# Nanobody design against a U32 family peptidase C-terminal domain-containing protein

The target is the U32 family peptidase C-terminal domain-containing protein of *Marinimicrobium alkaliphilum*.

Target sequence: QQWVAEPVAEQGGWTEVDAKNGFAVGDRLTLLTPAGNHTFTPTALRDKTGQPIERAPGSGHRVQLQLPEGCEPSMALVVREL

Starting nanobody, numbered sequentially rather than by an antibody scheme: QVQLVESGGGLVQAGGSLRLSCAASGYIYIILAAGWYRQAPGKERELVAGIRSSYGITYYADSVKGRFTISRDNAKNTVYLQMNSLKPEDTAVYYCAALILDGGIKGYWGQGTQVTVSS

Here is the predicted structure of the unmutated complex.
């Protein structure tokens, strides 16, 4: 596992994250929470302005992704499966 | 290895205040995120308040905004929930939870502390 993102805000069904390492649409990601883990594959990403992108560049970038239904992001971290 | 221990729950009249504490213990750990969940009888567990290691970034459920304040004391490895203007609807078991870096990123729960708000 590689830590790729940390949720920082929610915006109308999208979760804004602080990217730690690069990741892309189609990557196998896991949302780690105290309540459990949820593996998912993002089908869409947006940059901080809401424009569609295919890849989060990594450290220092804010991007938006959608988390699995019923997942509470406030206590969560996102890792990429290797 | 890592243990989260809650304290501060109890019975209180509506309009009153309580302060919950969650002390983290163990060898070496970095707390990446910490917060409080609650579960009332017959309801699903919900996140009430959270705080991130990255900054003073905090989260509050809409039902508690303006009444509850989460904070932490890094010197004591303790997370607090100050609960003011309590309502009967706040009655629940309150759980401390954290994501901690310890060889990997792992989630930990406390045992829970009962908060009962009588009308």
């Amino acid at each position: 596992q590689q830590w790729v993102a940390e949720p920082v805000a929610e915006q109308g069904g999208w979760t804004e994250v602080d990217a730690k390492n690069g990741f892309a649409v189609g990557d196998r990601l896991t949302l780690l929470t105290p309540a459990g883990n949820h593996t998912f594959t993002p089908t869409a990403l947006r940059d901080k302005t809401g424009q569609p992108i295919e890849r989060a560049p990594g450290s220092g970038h804010r991007v938006q992704l959608q988390l699995p239904e019923g997942c509470e992001p406030s206590m969560a971290l996102v890792v990429r499966e290797l | 290895q890592v243990q989260l221990v809650e304290s501060g729950g109890g019975l209180v009249q509506a309009g009153g205040s309580l302060r919950l504490s969650c002390a983290a213990s163990g060898y070496i750990y970095i707390i990446l995120a910490a917060g409080w969940y609650r579960q009332a009888p017959g309801k699903e567990r919900e996140l009430v308040a959270g705080i991130r290691s990255s900054y003073g970034i905090t989260y509050y459920a809409d039902s508690v905004k303006g009444r509850f304040t989460i904070s932490r004391d890094n010197a004591k490895n303790t997370v607090y929930l100050q609960m003011n203007s309590l309502k009967p609807e706040d009655t629940a078991v309150y759980y401390c939870a954290a994501l901690i870096l310890d060889g990997g990123i792992k989630g930990y729960w406390g045992q829970g502390t009962q908060v009962t708000v009588s009308s």

All structures and binding outcomes here are computed predictions, not assay measurements.

## Design 1

The binder changes G to H at position 35, where the CDR1 glycine only grazes target M75. This is predicted to diminish binding relative to the starting design, which remains the incumbent. No reliable pose emerges, possibly because an imidazole ring needs more room than this site offers.

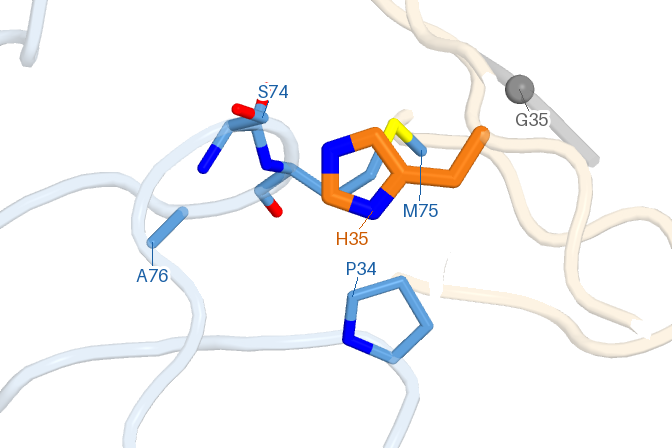
G to H at position 35, overlaid on the incumbent's pose near target P34 and S74 to A76, with the old residue gray, the new orange and the target blue. Here and below, any dashes link polar atoms that lie close in one sampled model; the text counts only contacts that most of the models share.

## Design 2

G to H at position 35 is paired with G to F at position 107 in CDR3. The first glycine brushes target M75, and the second has no consistent partner. The pair comes out far behind in the prediction. It cannot be placed with confidence, but the larger drop than in design 1 suggests that phenylalanine adds its own penalty.

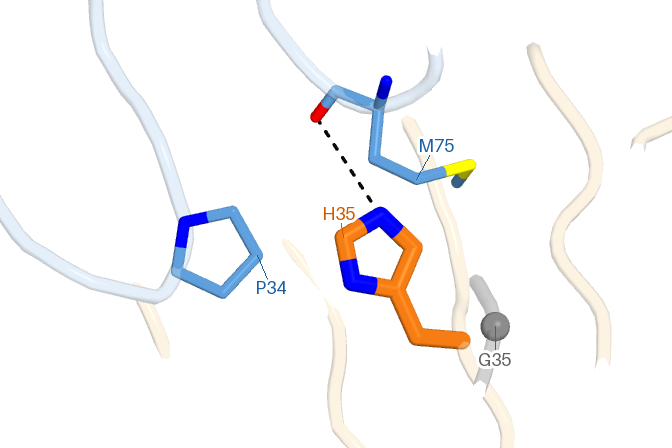
G to H at position 35, with target P34 and M75.

## Design 3

The changes are R to K at position 52 and I to S at position 105. In CDR2, binder R52 forms a salt bridge with target E6 and hydrogen bonds to the backbone of P7, P73, S74 and A76. In CDR3, binder I105 rests against target L32 and L77. The predicted effect is negative. With no dependable pose, either the lost guanidinium group or the lost hydrophobic packing could be responsible.

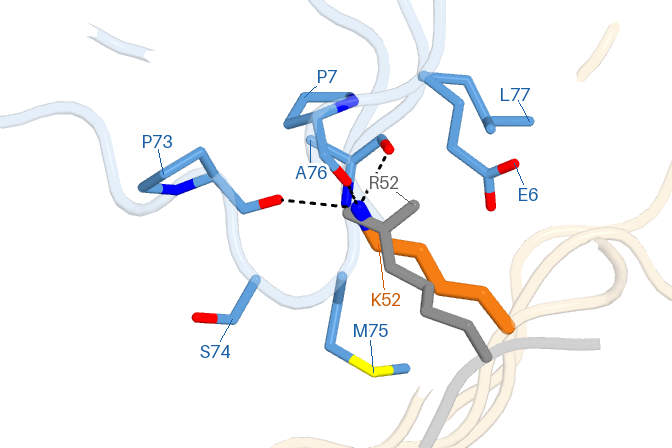
R to K at position 52, with target E6, P7 and P73 to L77.

## Design 4

L to R at position 32 accompanies G to H at position 35. The CDR1 leucine touches target L77, while the glycine skims M75. The modelled interaction gets weaker, and the pose is uncertain. Histidine alone fares similarly, so little can be said about the arginine.

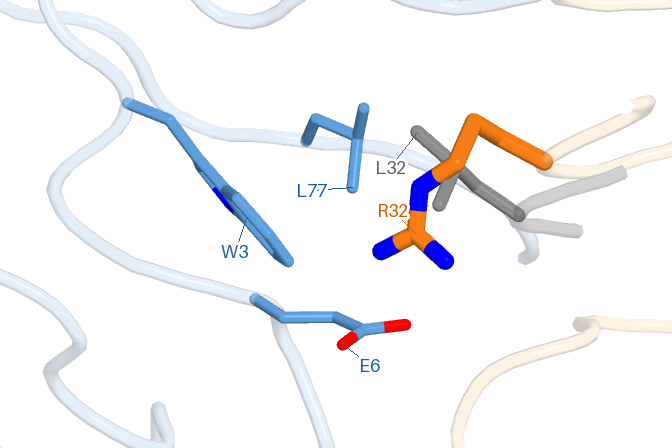
L to R at position 32, with target W3, E6 and L77.

## Design 5

This design changes A to R at position 33 and L to I at position 99. Binder A33 in CDR1 contacts target M75, and L99 in CDR3 covers a largely hydrophobic patch of target L32, T33, P34, A76 and L77. The prediction is about level, so the incumbent stays.

The arginine makes a salt bridge with target E6, hydrogen bonds to the P7 and A76 backbone, and lies against M75 and L77. The isoleucine keeps leucine's partners, but binder I105 loses target L77. Gains and losses may cancel.

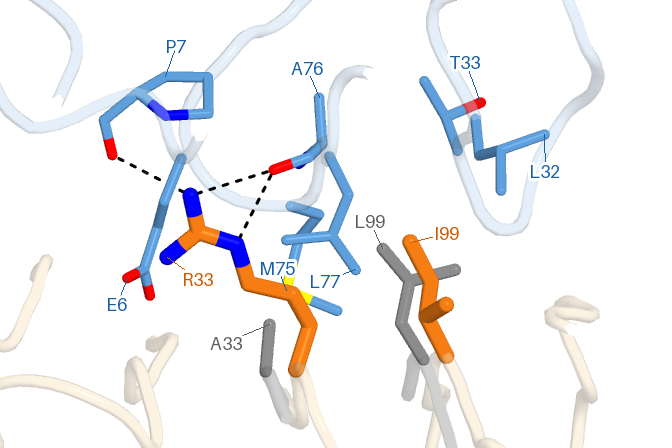
A to R at position 33 and L to I at position 99, with target E6, P7, L32, T33 and M75 to L77.

## Design 6

The change is S to D at position 54, where the CDR2 serine hydrogen bonds to target E6. Expected affinity is essentially unchanged, and the aspartate is not kept. It forms a salt bridge with target K20 but sits near the negative E6, so repulsion plausibly offsets attraction.

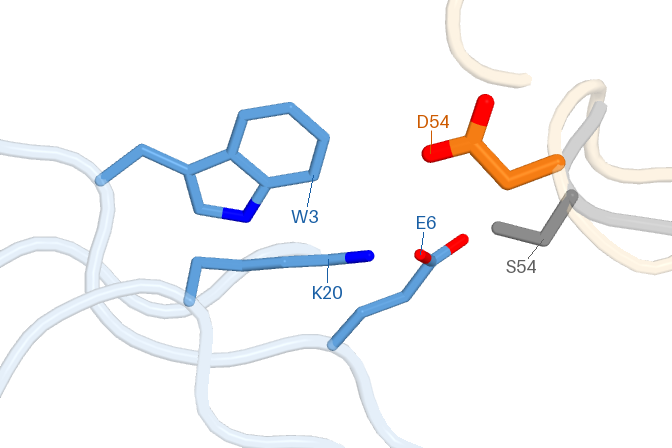
S to D at position 54, with target W3, E6 and K20.

## Design 7

CDR1 takes A to V at position 33 and A to T at position 34. Both alanines meet target M75, the second only faintly. The pair is predicted to boost binding greatly, and this design becomes the incumbent.

Binder V33 reaches target P34 and L77 as well as M75, while T34 stays marginal. Binder I57 replaces Y59 against target S74, and binder W109 loses its contacts with target P34. Better hydrophobic filling by valine is a plausible reason, though neither change is tested alone.

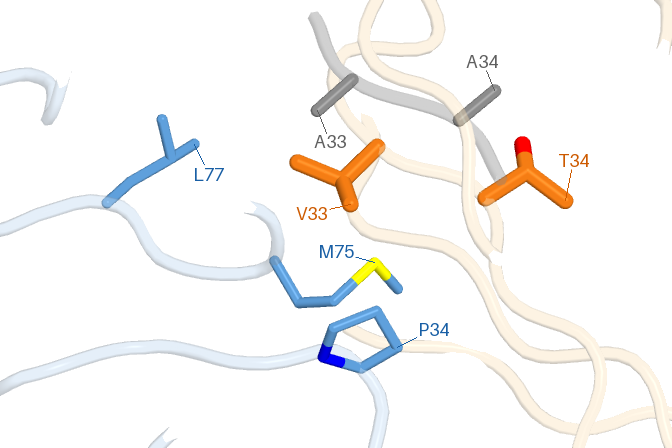
A to V at position 33 and A to T at position 34, with target P34, M75 and L77.

## Design 8

CDR3 takes L to E at position 99 and I to T at position 105. The leucine sits on target L32, T33, P34 and L77. The isoleucine contacts target W3, L32 and L77, and its backbone hydrogen bonds to Q1. The changes are expected to reduce affinity sharply. No convincing pose is found, probably because charged and polar groups are costly to bury against this nonpolar surface.

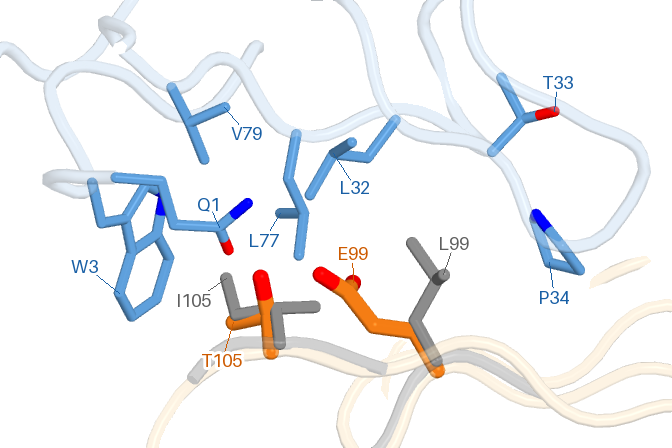
L to E at position 99 and I to T at position 105, overlaid on the incumbent's pose near target Q1, W3, L32 to P34, L77 and V79.

## Design 9

The changes are T to V at position 34 and G to L at position 104 in CDR3. The old residues lightly touch target M75 and Q1, respectively. This design comes out ahead in the prediction and takes over as incumbent.

Binder L104 packs against target Q1, V34 still hardly meets the target, and binder R52 gains a hydrogen bond to the target S74 backbone. The benefit could come from the added packing, from valine steadying the nanobody, or both.

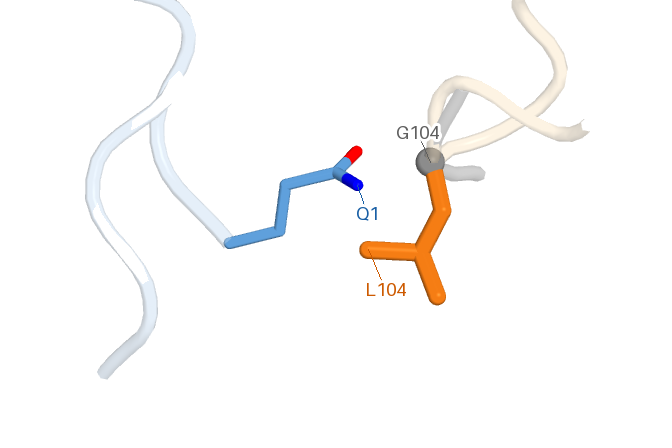
G to L at position 104, with target Q1.

## Design 10

G to V at position 35 comes with L to P at position 99. The glycine grazes target P34 and M75, and the leucine covers target L32, T33, P34 and L77. The predicted effect is strongly negative, with no trustworthy pose. Valine may crowd the interface, and proline may distort the CDR3 backbone.

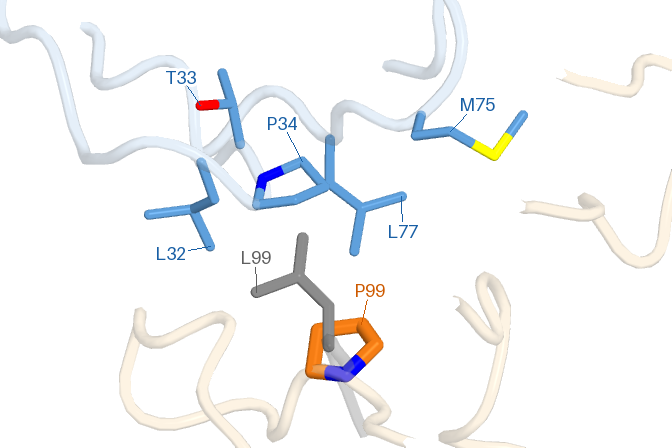
L to P at position 99, with target L32 to P34, M75 and L77.

## Design 11

L to I at position 99 is made alone, over target L32, T33, P34 and L77. The modelled interaction gets much weaker. Isoleucine retains those partners, but binder L104 loses target Q1, and binder I105 loses both its Q1 hydrogen bond and its L77 contact.

Branching next to the backbone may shift CDR3. Design 5 also loses that L77 contact, and its arginine or different background may have masked the cost.

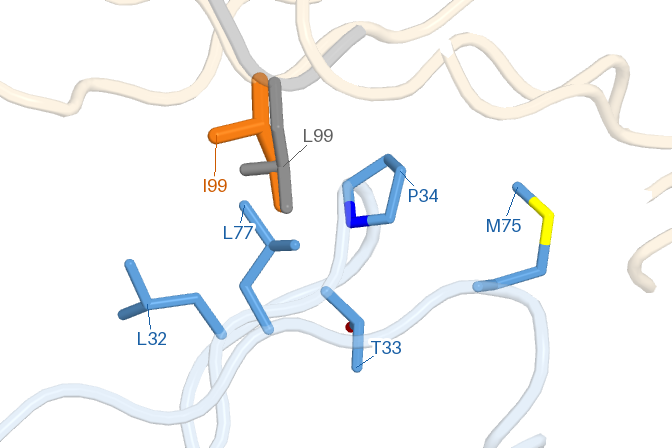
L to I at position 99, with target L32 to P34, M75 and L77.

## Design 12

The single change is R to K at position 52. In the incumbent, the arginine forms a salt bridge with target E6 and hydrogen bonds to the P7 and S74 backbone. Lysine is expected to reduce affinity. It bonds to the backbone of target P7, P73 and A76 and lies along S74 to A76, but the salt bridge is gone. Arginine's broader head seems better able to serve the acid and the backbone together.

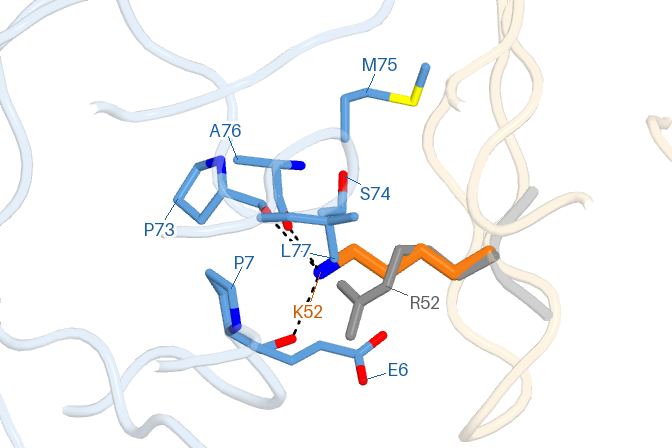
R to K at position 52, with target E6, P7 and P73 to L77.

## Design 13

L to M at position 99 replaces the leucine lying on target L32, T33, P34 and L77. The predicted effect is positive, making this the incumbent.

Methionine touches the same residues. Binder R52 adds contact with target P7 and a hydrogen bond to the P73 backbone, binder Y37 trades target A35 for M75, and binder V33 loses target P34 and L77. A flexible, unbranched chain may let the surrounding interface settle better.

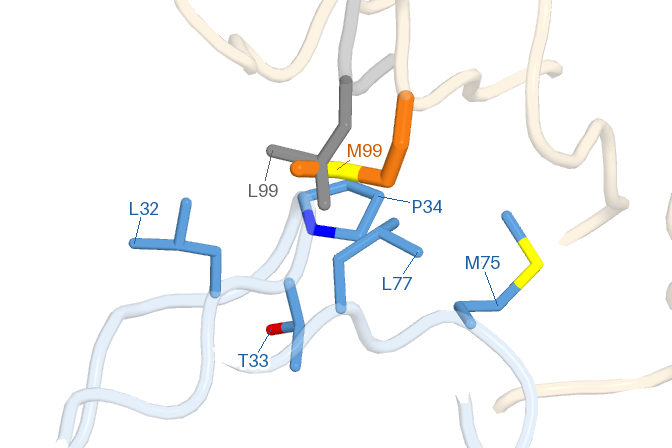
L to M at position 99, with target L32 to P34, M75 and L77.

## Design 14

CDR2 takes G to D at position 50, where glycine just reaches target M75. Predicted binding holds steady, and the incumbent stays. The aspartate packs against target M75 and hydrogen bonds to its backbone. Losses may balance this: binder Y37 leaves target P34, and binder R52 drops its bond to target S74. Binder L47 also swaps target E72 for S74.

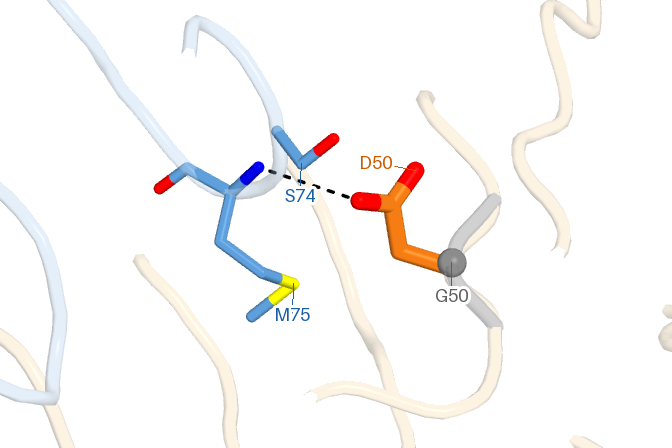
G to D at position 50, with target S74 and M75.

## Design 15

The change is Y to H at position 55, where the CDR2 tyrosine leans on target V8 and hydrogen bonds to D18. The design comes out about even in the prediction and is not adopted. Histidine keeps the D18 bond without the V8 packing, and binder L47 loses target E72, suggesting that these two contacts matter little.

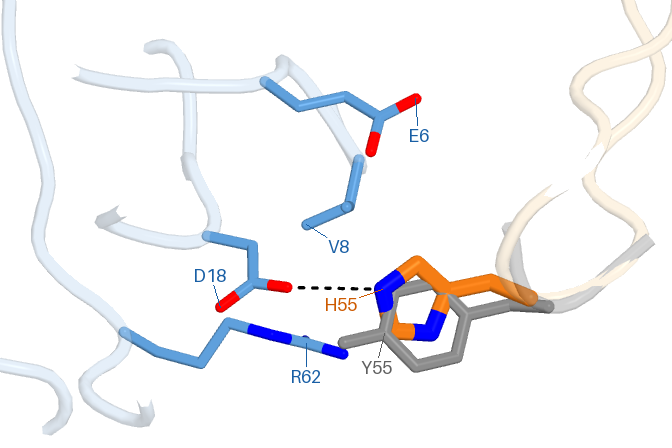
Y to H at position 55, with target E6, V8, D18 and R62.

## Design 16

M to V at position 99 is combined with I to S at position 105. Both old residues contact target L32 and L77. Methionine also meets target T33 and P34, and isoleucine meets W3 and Q1. The pair is predicted to diminish binding severely.

Valine keeps methionine's partners. Binder S105 gives up hydrophobic packing for hydrogen bonds to target Q1 and N37. Binder L101 gains target L77, while binder R52 and L104 lose packing on target P7 and Q1, respectively. Valine's branching and serine's small polar side chain could both contribute.

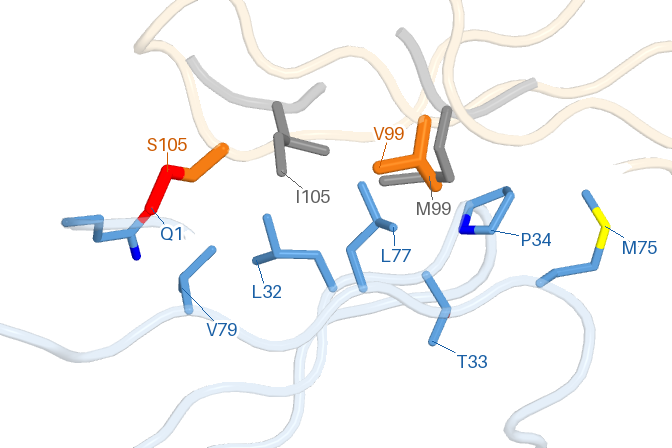
M to V at position 99 and I to S at position 105, with target Q1, L32 to P34, M75, L77 and V79.

## Design 17

The changes are G to R at position 35 and I to M at position 57. The glycine brushes target M75, and the CDR2 isoleucine contacts target V8. The design falls far behind in the prediction and has no reliable pose. Crowding at position 35 would fit the other variants there, although methionine's share is unknown.

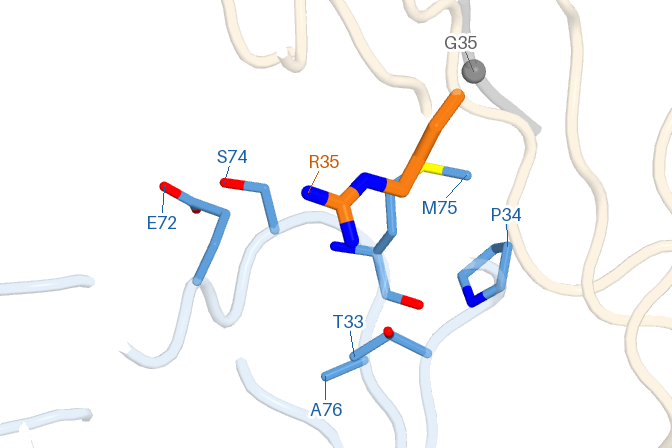
G to R at position 35, overlaid on the incumbent's pose near target T33, P34, E72 and S74 to A76.

## What the target wants from a binder

Design 13 is the best overall, with far stronger predicted binding than the start. It carries A to V at positions 33 and 34, L to M at position 99 and G to L at position 104.

Final sequence: QVQLVESGGGLVQAGGSLRLSCAASGYIYIILVVGWYRQAPGKERELVAGIRSSYGITYYADSVKGRFTISRDNAKNTVYLQMNSLKPEDTAVYYCAAMILDGLIKGYWGQGTQVTVSS

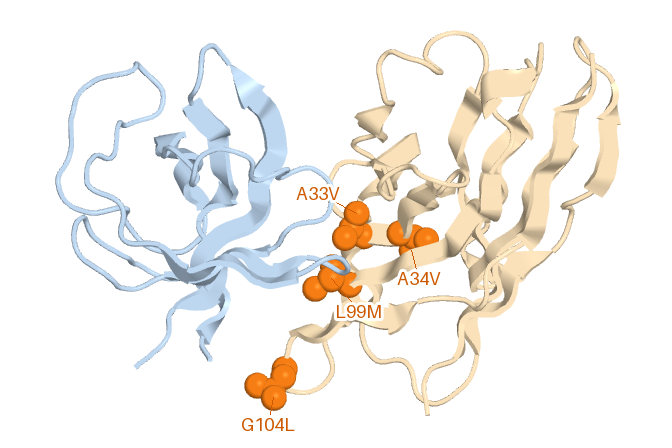
The final complex, with the target pale blue, the binder pale orange and side chains that differ from the start as orange spheres.

The predictions favor hydrophobic cover over target L32, P34 and L77, with methionine at binder position 99 and isoleucine at 105. They also favor binder V33, V34 and L104, although each arrives in a paired change. Framework residues Y37, L47 and W109 extend the cover around target P34 and M75. The preferred polar anchor is binder R52, which links target E6 to nearby backbone groups.

The predictions argue for keeping binder G35, since every design that enlarges it falls behind. They also discourage lysine at 52, and designs with beta-branched, acidic or proline residues at 99 or small polar residues at 105, though most of that evidence comes from paired changes. New polar contacts from aspartate at 50 or 54 bring no net predicted gain.